User: The target is a bacterial histidine kinase.

Target sequence: MQKLKARDIMTRPVVSARENASARDVAMQLLCGLYSGMPVTNQKGEVTGVITEHDLLKAVKGGKELVRVTAGDIMTRDVITVSADTPIDKVAEILMDKNIIRVPVTQDGKLTGVVSRCDILRSYMEPEFITHL

Starting minibinder sequence: GRAELVARFERDAERIAREYGLEDDDYSLTLTEDPLNDDRLFTQEITVGGGTWVLNFPYDTEDEAEEALAALLAEALRVFRLFARYFALRRQ

A model of the two together, with the target as the first chain:
Amino acid sequence: MQKLKARDIMTRPVVSARENASARDVAMQLLCGLYSGMPVTNQKGEVTGVITEHDLLKAVKGGKELVRVTAGDIMTRDVITVSADTPIDKVAEILMDKNIIRVPVTQDGKLTGVVSRCDILRSYMEPEFITHL
Amino acid sequence: GRAELVARFERDAERIAREYGLEDDDYSLTLTEDPLNDDRLFTQEITVGGGTWVLNFPYDTEDEAEEALAALLAEALRVFRLFARYFALRRQ
């Protein structure tokens, strides 16, 4: 029996913002129901942060105009990522130990997907759960 | 195949651009296959105005490549339409 890895359960495609993306535009993307947050990447496609609705609200409460700032200006830079080859048990440990809902997945430095707690739970559920969805 | 999927995507994107009044200078759409040496990965970059958005879709085997590309391009059109709409609204 082969053990599952992040690449086997991750959500694809993943949408990310470049650091220079307008925070207003990120907010509109999140509000239009695409995502509750998204990874932020540099020009090389490397994950440099995560931007969420919380980051945007924090910026607004801090007096920032979202049209005047970028994703890079307000994103959470302390981002934890996993490799696409990371076993799902290890991904689960990271999500629980760091108390985070989702983690970006990388391969050769580039963002390739996202694994959420829901993705982990779904992978432990047998085919009967998938059949009822 | 792949060429037909890309051609359809380009036509649909042009139709969306016309719908929202985007000129050629207002956006760019760039598809890259396997931008990493040993990875099977499609990358679609979308630039509208000053912002760039990136979609990545890895695949495991060549048999899966066409399906992965179709899924990537479908989501890319969805993202492009949303962003084109908001770009057009800001210009008013």

Reply: Every structure and outcome here is a prediction, not an experimental measurement.

User: Does N56->Q with V79->L in the binder favour binding or disfavour it?

Reply: Neither, the prediction suggests, so the start remains the working design. On strand 3, Q56 keeps the backbone pairing with target V14 but loses a hydrogen bond to target L111. On helix 2, L79 only grazes target V15 and Q29, as valine does. Binder W53 and F83 lose some packing, at no apparent net cost.

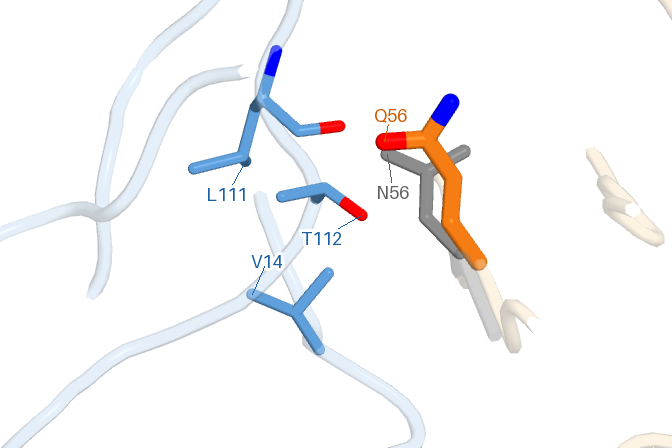
N56->Q beside target V14, L111 and T112, with the old side chain gray, the new one orange and target residues blue. The close-ups each come from a single predicted structure, whose polar contacts are dashed; the discussion ignores those that don't recur across predictions.

User: Describe how the candidate with V54->W and F57->V binds compared with the working design.

Reply: It is predicted to bind more weakly and is set aside. On strand 3, V54 pairs with the backbone of target S16 and rests against R18, while binder F57 covers target R12 and P13. The candidate cannot be placed reliably, so crowding at 54 and lost packing at 57 are only possibilities.

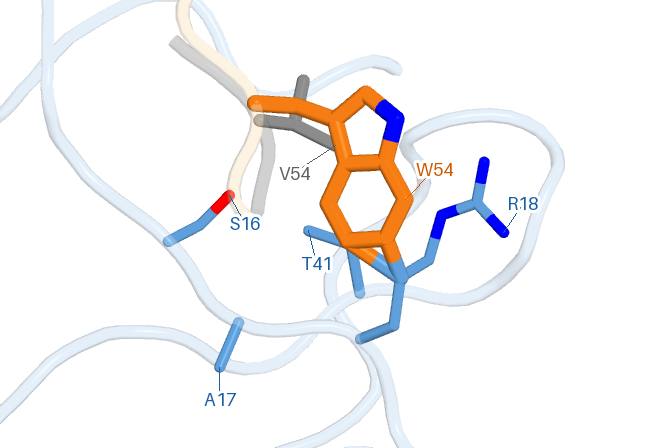
V54->W beside target S16, A17 and R18.

User: Briefly: N56->L with F57->S, and binding?

Reply: The pair impairs predicted binding and is dropped. No dependable complex emerges. Leucine's side chain cannot hydrogen-bond to target L111, and serine offers target R12 and P13 much less surface than phenylalanine. Either could contribute.

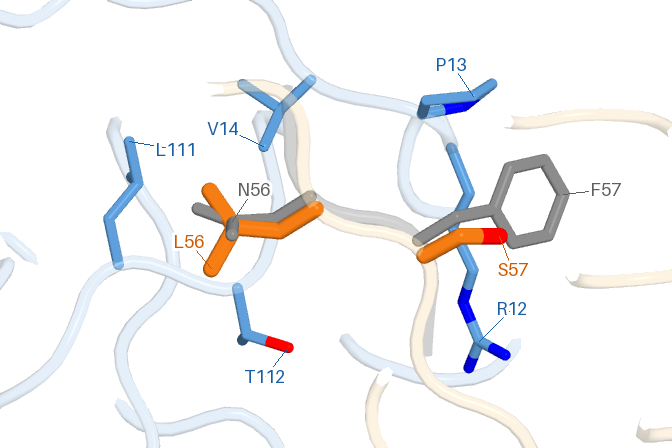
N56->L and F57->S beside target R12, P13, V14 and L111.

User: State whether L82->I with Y86->A is favourable or unfavourable for binding.

Reply: Favourable, as modelled, and this becomes the working design. On helix 2, I82 keeps leucine's contact with target C32, while A86 retains target M28 but gives up C32. Binder N56 also loses its bond to target L111. Less bulk may help the helix settle, though the contacts do not explain the gain.

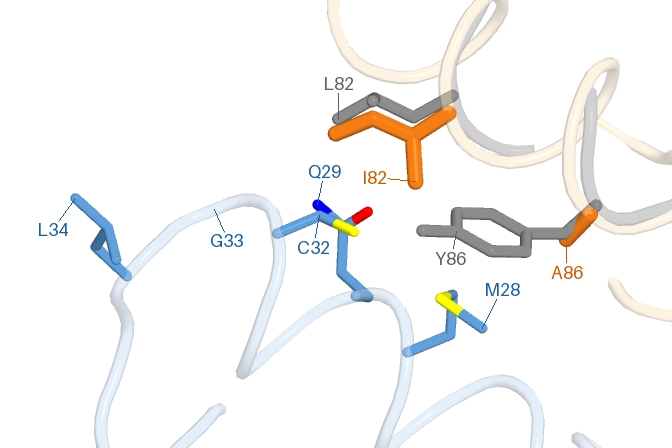
L82->I and Y86->A beside target M28, Q29 and C32.

User: Does T52->Y with V54->E favour binding or disfavour it?

Reply: The prediction disfavours it, so neither mutation is kept. Binder T52 and V54 pair with the backbones of target R18 and S16, and the candidate's placement is uncertain. Both original residues are beta-branched, a shape that suits strands, so replacing them may loosen the pairing.

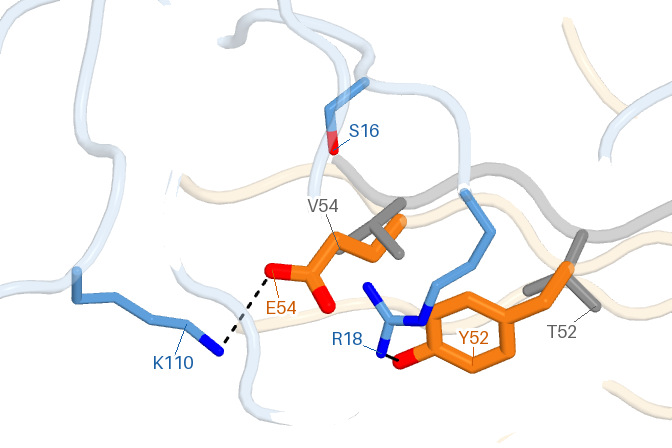
T52->Y and V54->E beside target S16, R18 and K110.

User: Describe how the candidate with L36->F, D38->N, Y59->K and E75->K compares.

Reply: It is expected to bind far more weakly, has no reliable placement, and is discarded. In the working design, L36 touches target K110, and E75 meets target P13 and hydrogen-bonds to Y35. Binder D38 and Y59 make little contact. Reversing the charge at 75 may hurt, but no mutation is isolated.

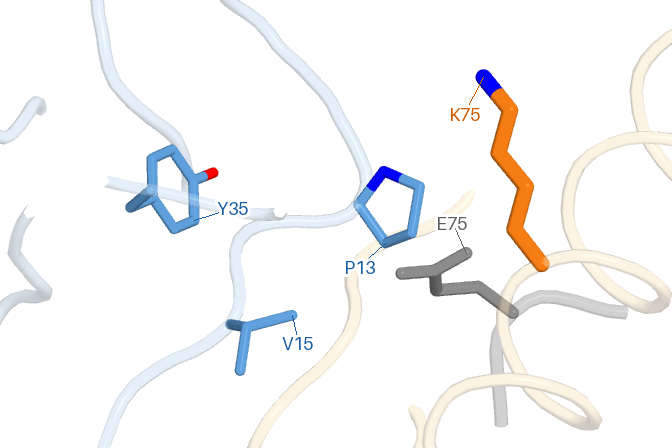
E75->K beside target P13, V15 and Y35.

User: Briefly: V54->W with I82->D, and binding?

Reply: Predicted binding is badly impaired, so the working design stands. The complex is too uncertain to read. Tryptophan may crowd the strand near target S16 and R18, while aspartate puts a charge where isoleucine makes a nonpolar contact with target C32.

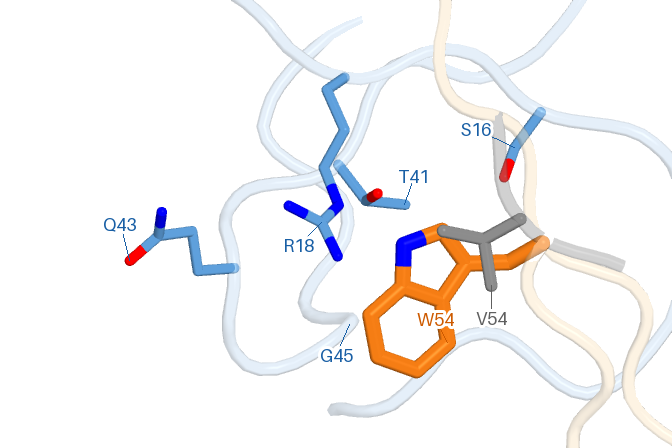
V54->W beside target S16, R18 and T41.

User: State whether V54->I with N56->L is favourable or unfavourable.

Reply: Strongly unfavourable in the prediction, and not carried forward. Binder V54 and N56 pair with target S16 and V14, whereas the candidate finds no convincing arrangement. Backbone pairing may depend on side-chain fit, though blame cannot be divided between these mutations.

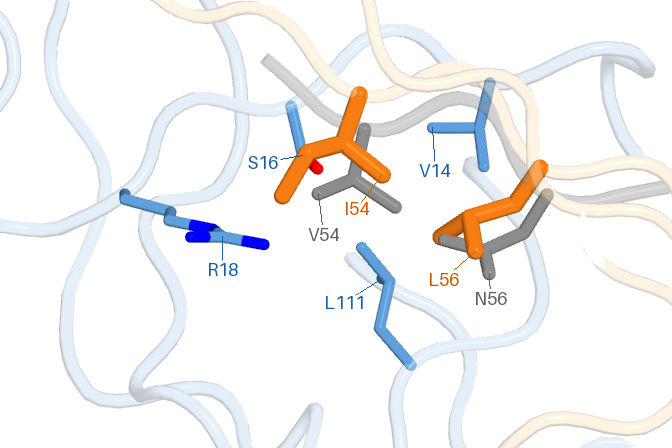
V54->I and N56->L beside target V14, S16, R18 and L111.

User: Does D60->E with F83->I favour binding or disfavour it?

Reply: It greatly favours predicted binding, giving a new working design. Loop residue 60 loses a marginal contact with target R7. On helix 2, F83 lies against target D25 and Q29, and I83 against Q29 alone. Binder E75 and V79 gain packing against target V15, and N56 regains its bond to target L111. Removing the ring may improve the helix's seating, but E60 could also contribute.

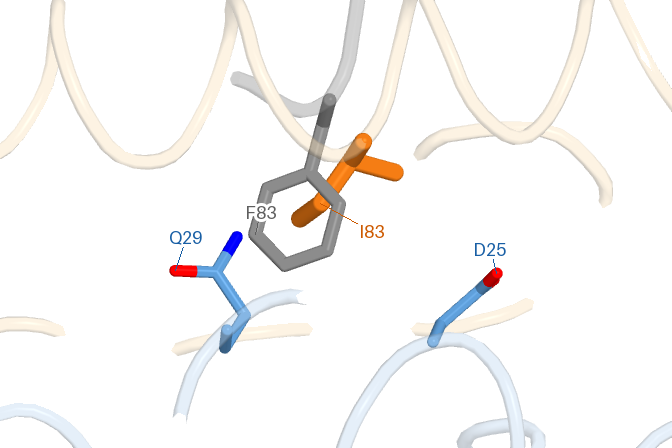
F83->I beside target D25 and Q29.

User: Describe how the candidate with L41->S and V79->I compares.

Reply: Its computed binding is far weaker, so it is dropped. On strand 2, S41 loses leucine's light touch on target K110 and T112. Binder I79 keeps valine's contacts with target V15 and Q29. However, binder N56, P58 and E75 lose contacts with target L111, T112 and V15, respectively, suggesting that one or both mutations disturb the wider fit.

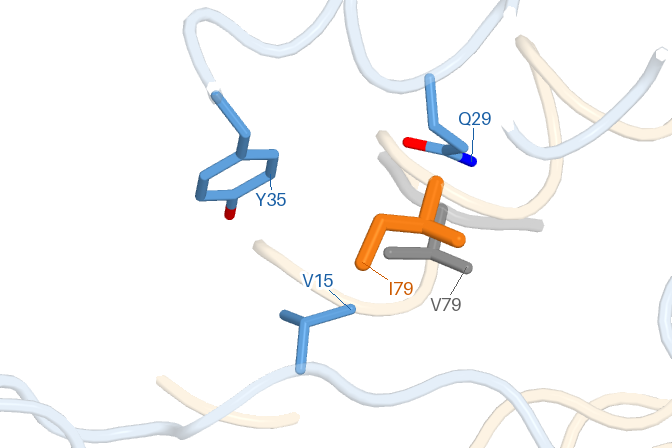
V79->I beside target V15, Q29 and Y35.

User: Briefly: V54->H and binding?

Reply: It severely impairs predicted binding, so valine stays. V54 pairs with target S16, but with histidine the binder has no trustworthy position. This single mutation shows that 54 is sensitive, probably because small, strand-favouring valine fits better than a polar ring.

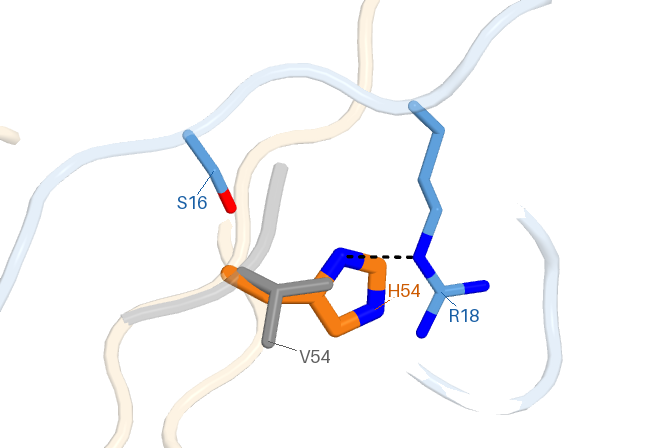
V54->H beside target S16 and R18.

User: State whether L36->F with E75->L is favourable or unfavourable.

Reply: Very unfavourable, as computed, and neither is kept. In the loop, F36 still touches target K110 but loses leucine's packing and backbone hydrogen bond with Q107. Binder L75 retains packing against target P13 and V15 but cannot hydrogen-bond to Y35. Either loss may matter.

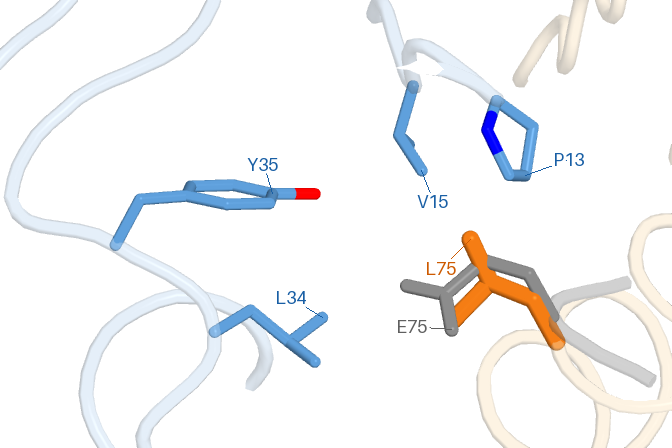
E75->L beside target P13, V15 and Y35.

User: Does L36->Y favour binding or disfavour it?

Reply: It disfavours modelled binding, so leucine stays. Like phenylalanine, tyrosine keeps target K110 and loses both contacts with Q107. Binder E75 also loses target V15, although binder R90 gains target V67. An aromatic ring seems to fit this loop less well.

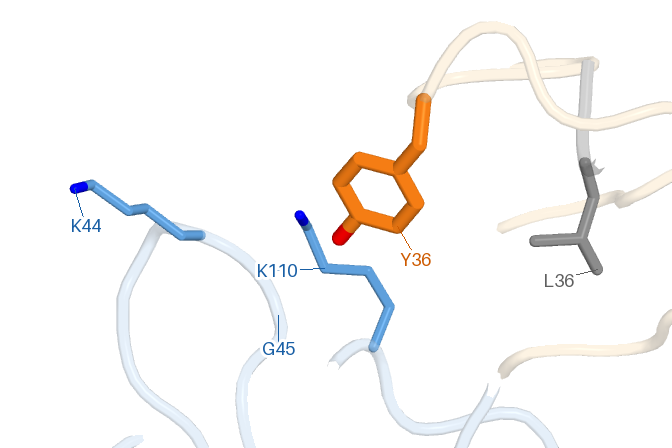
L36->Y beside target K44, G45 and K110, with the old binder overlaid on the new pose.

User: Describe how the candidate with D39->E and R78->E compares.

Reply: It is predicted to bind much like the working design, which is retained. Binder E39 loses aspartate's salt bridge to target R7, and E78 loses arginine's faint contact with target G33 and Y35. Binder E75 and V79 also shed contacts. Why these losses cost so little is unclear.

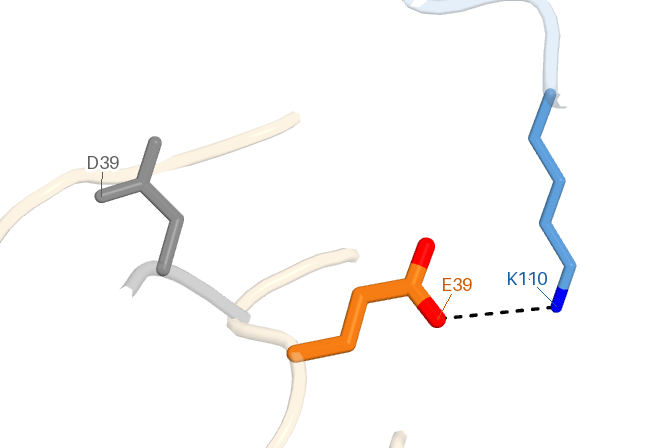
D39->E beside target K110, with the old binder overlaid on the new pose.

User: Briefly: L55->V and binding?

Reply: It improves predicted binding and joins the working design. On strand 3, leucine contacts target V15, while valine meets both P13 and V15. Its compact, branched shape probably suits this nonpolar patch and supports the strand.

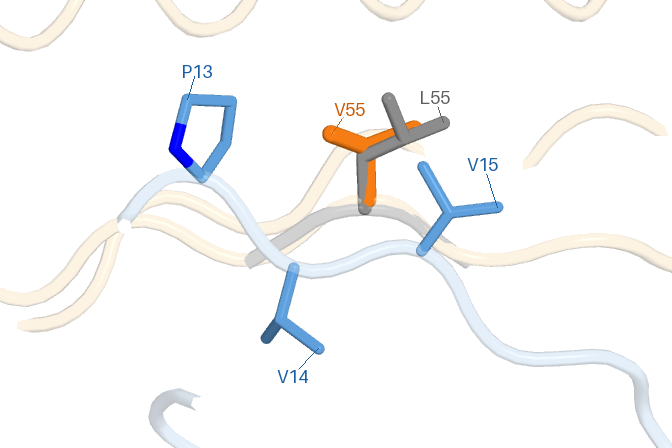
L55->V beside target P13, V14 and V15.

User: State whether combining D34->E, N37->S, I83->A and R85->L is favourable or unfavourable.

Reply: Favourable, by prediction, and all four are carried forward. On strand 1, the longer E34 reaches a salt bridge with target K110 that aspartate lacks. Loop residue S37 keeps the hydrogen bonds to target D108 with less packing. On helix 2, A83 largely withdraws from target D25 and Q29, while L85 settles against target M28, which arginine only brushes. Binder A86 gains a backbone hydrogen bond to target R24. These gains may outweigh lost hydrogen bonds to target Q107 and binder D38 nearing the like-charged target D85, but no single mutation can be credited.

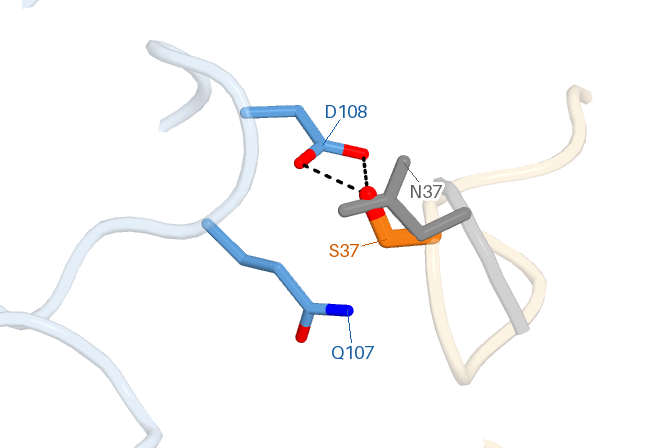
N37->S beside target Q107 and D108.

User: Does L85->I favour binding or disfavour it?

Reply: Neither, it seems from the prediction, so leucine remains. Isoleucine only skims target M28, where leucine packs, suggesting that close contact here is not essential.

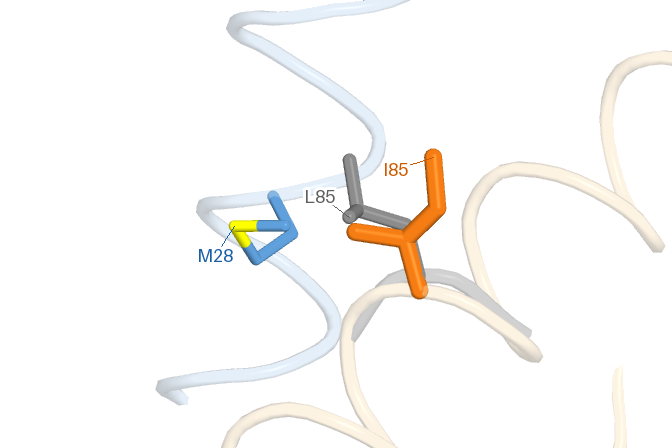
L85->I beside target M28.

User: Describe how the N56->Q candidate compares.

Reply: It is expected to bind about as the working design does, so asparagine stays. Glutamine preserves the backbone pairing with target V14 and loses the hydrogen bond to L111, which therefore looks dispensable.

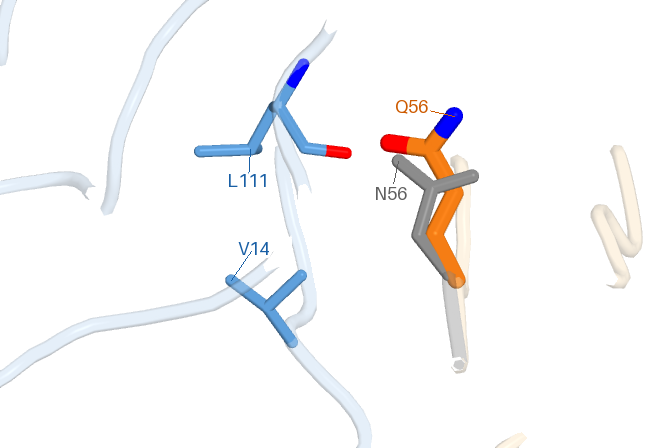
N56->Q beside target V14 and L111.

User: Which design is best overall?

Reply: The working design carrying D34->E, N37->S, L55->V, D60->E, L82->I, F83->A, R85->L and Y86->A. It is predicted to bind far better than the start, with a confidently modelled interface.

Its sequence: GRAELVARFERDAERIAREYGLEDDDYSLTLTEEPLSDDRLFTQEITVGGGTWVVNFPYETEDEAEEALAALLAEALRVFRIAALAFALRRQ

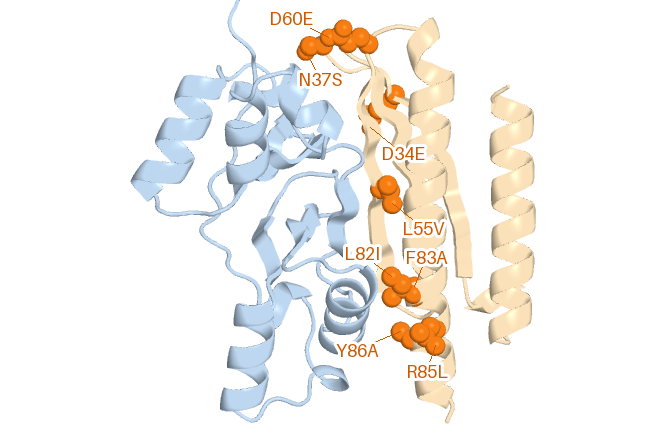
The whole final complex, with the target pale blue, the binder pale orange and side chains that differ from the start as orange spheres.

User: What does this target want from a binder?

Reply: The predictions favour a strand whose residues 52, 54 and 56 pair with the backbones of target R18, S16 and V14. Valine has the clearest support at binder 54 and 55, and 56 accepts asparagine or glutamine. Binder W53 packs broadly around target A17, V26 and M38, and binder F57 and P58 meet target R12, though none of these three is tested alone.

On helix 2, they favour modest nonpolar side chains facing target V15, M28, Q29 and C32: binder V79 and I82, with alanine rather than aromatic rings at 83 and 86. They also favour binder E75 hydrogen-bonding to target Y35, E34 pairing with target K110, and L36 lying against target Q107. Most of this evidence comes from combined mutations.

The predictions argue against histidine at binder 54 and tyrosine at 36. Less certainly, they also argue against other residues larger than valine at 54, phenylalanine at 36, leucine at 56, small side chains at 57, replacing E75, and aspartate at 82.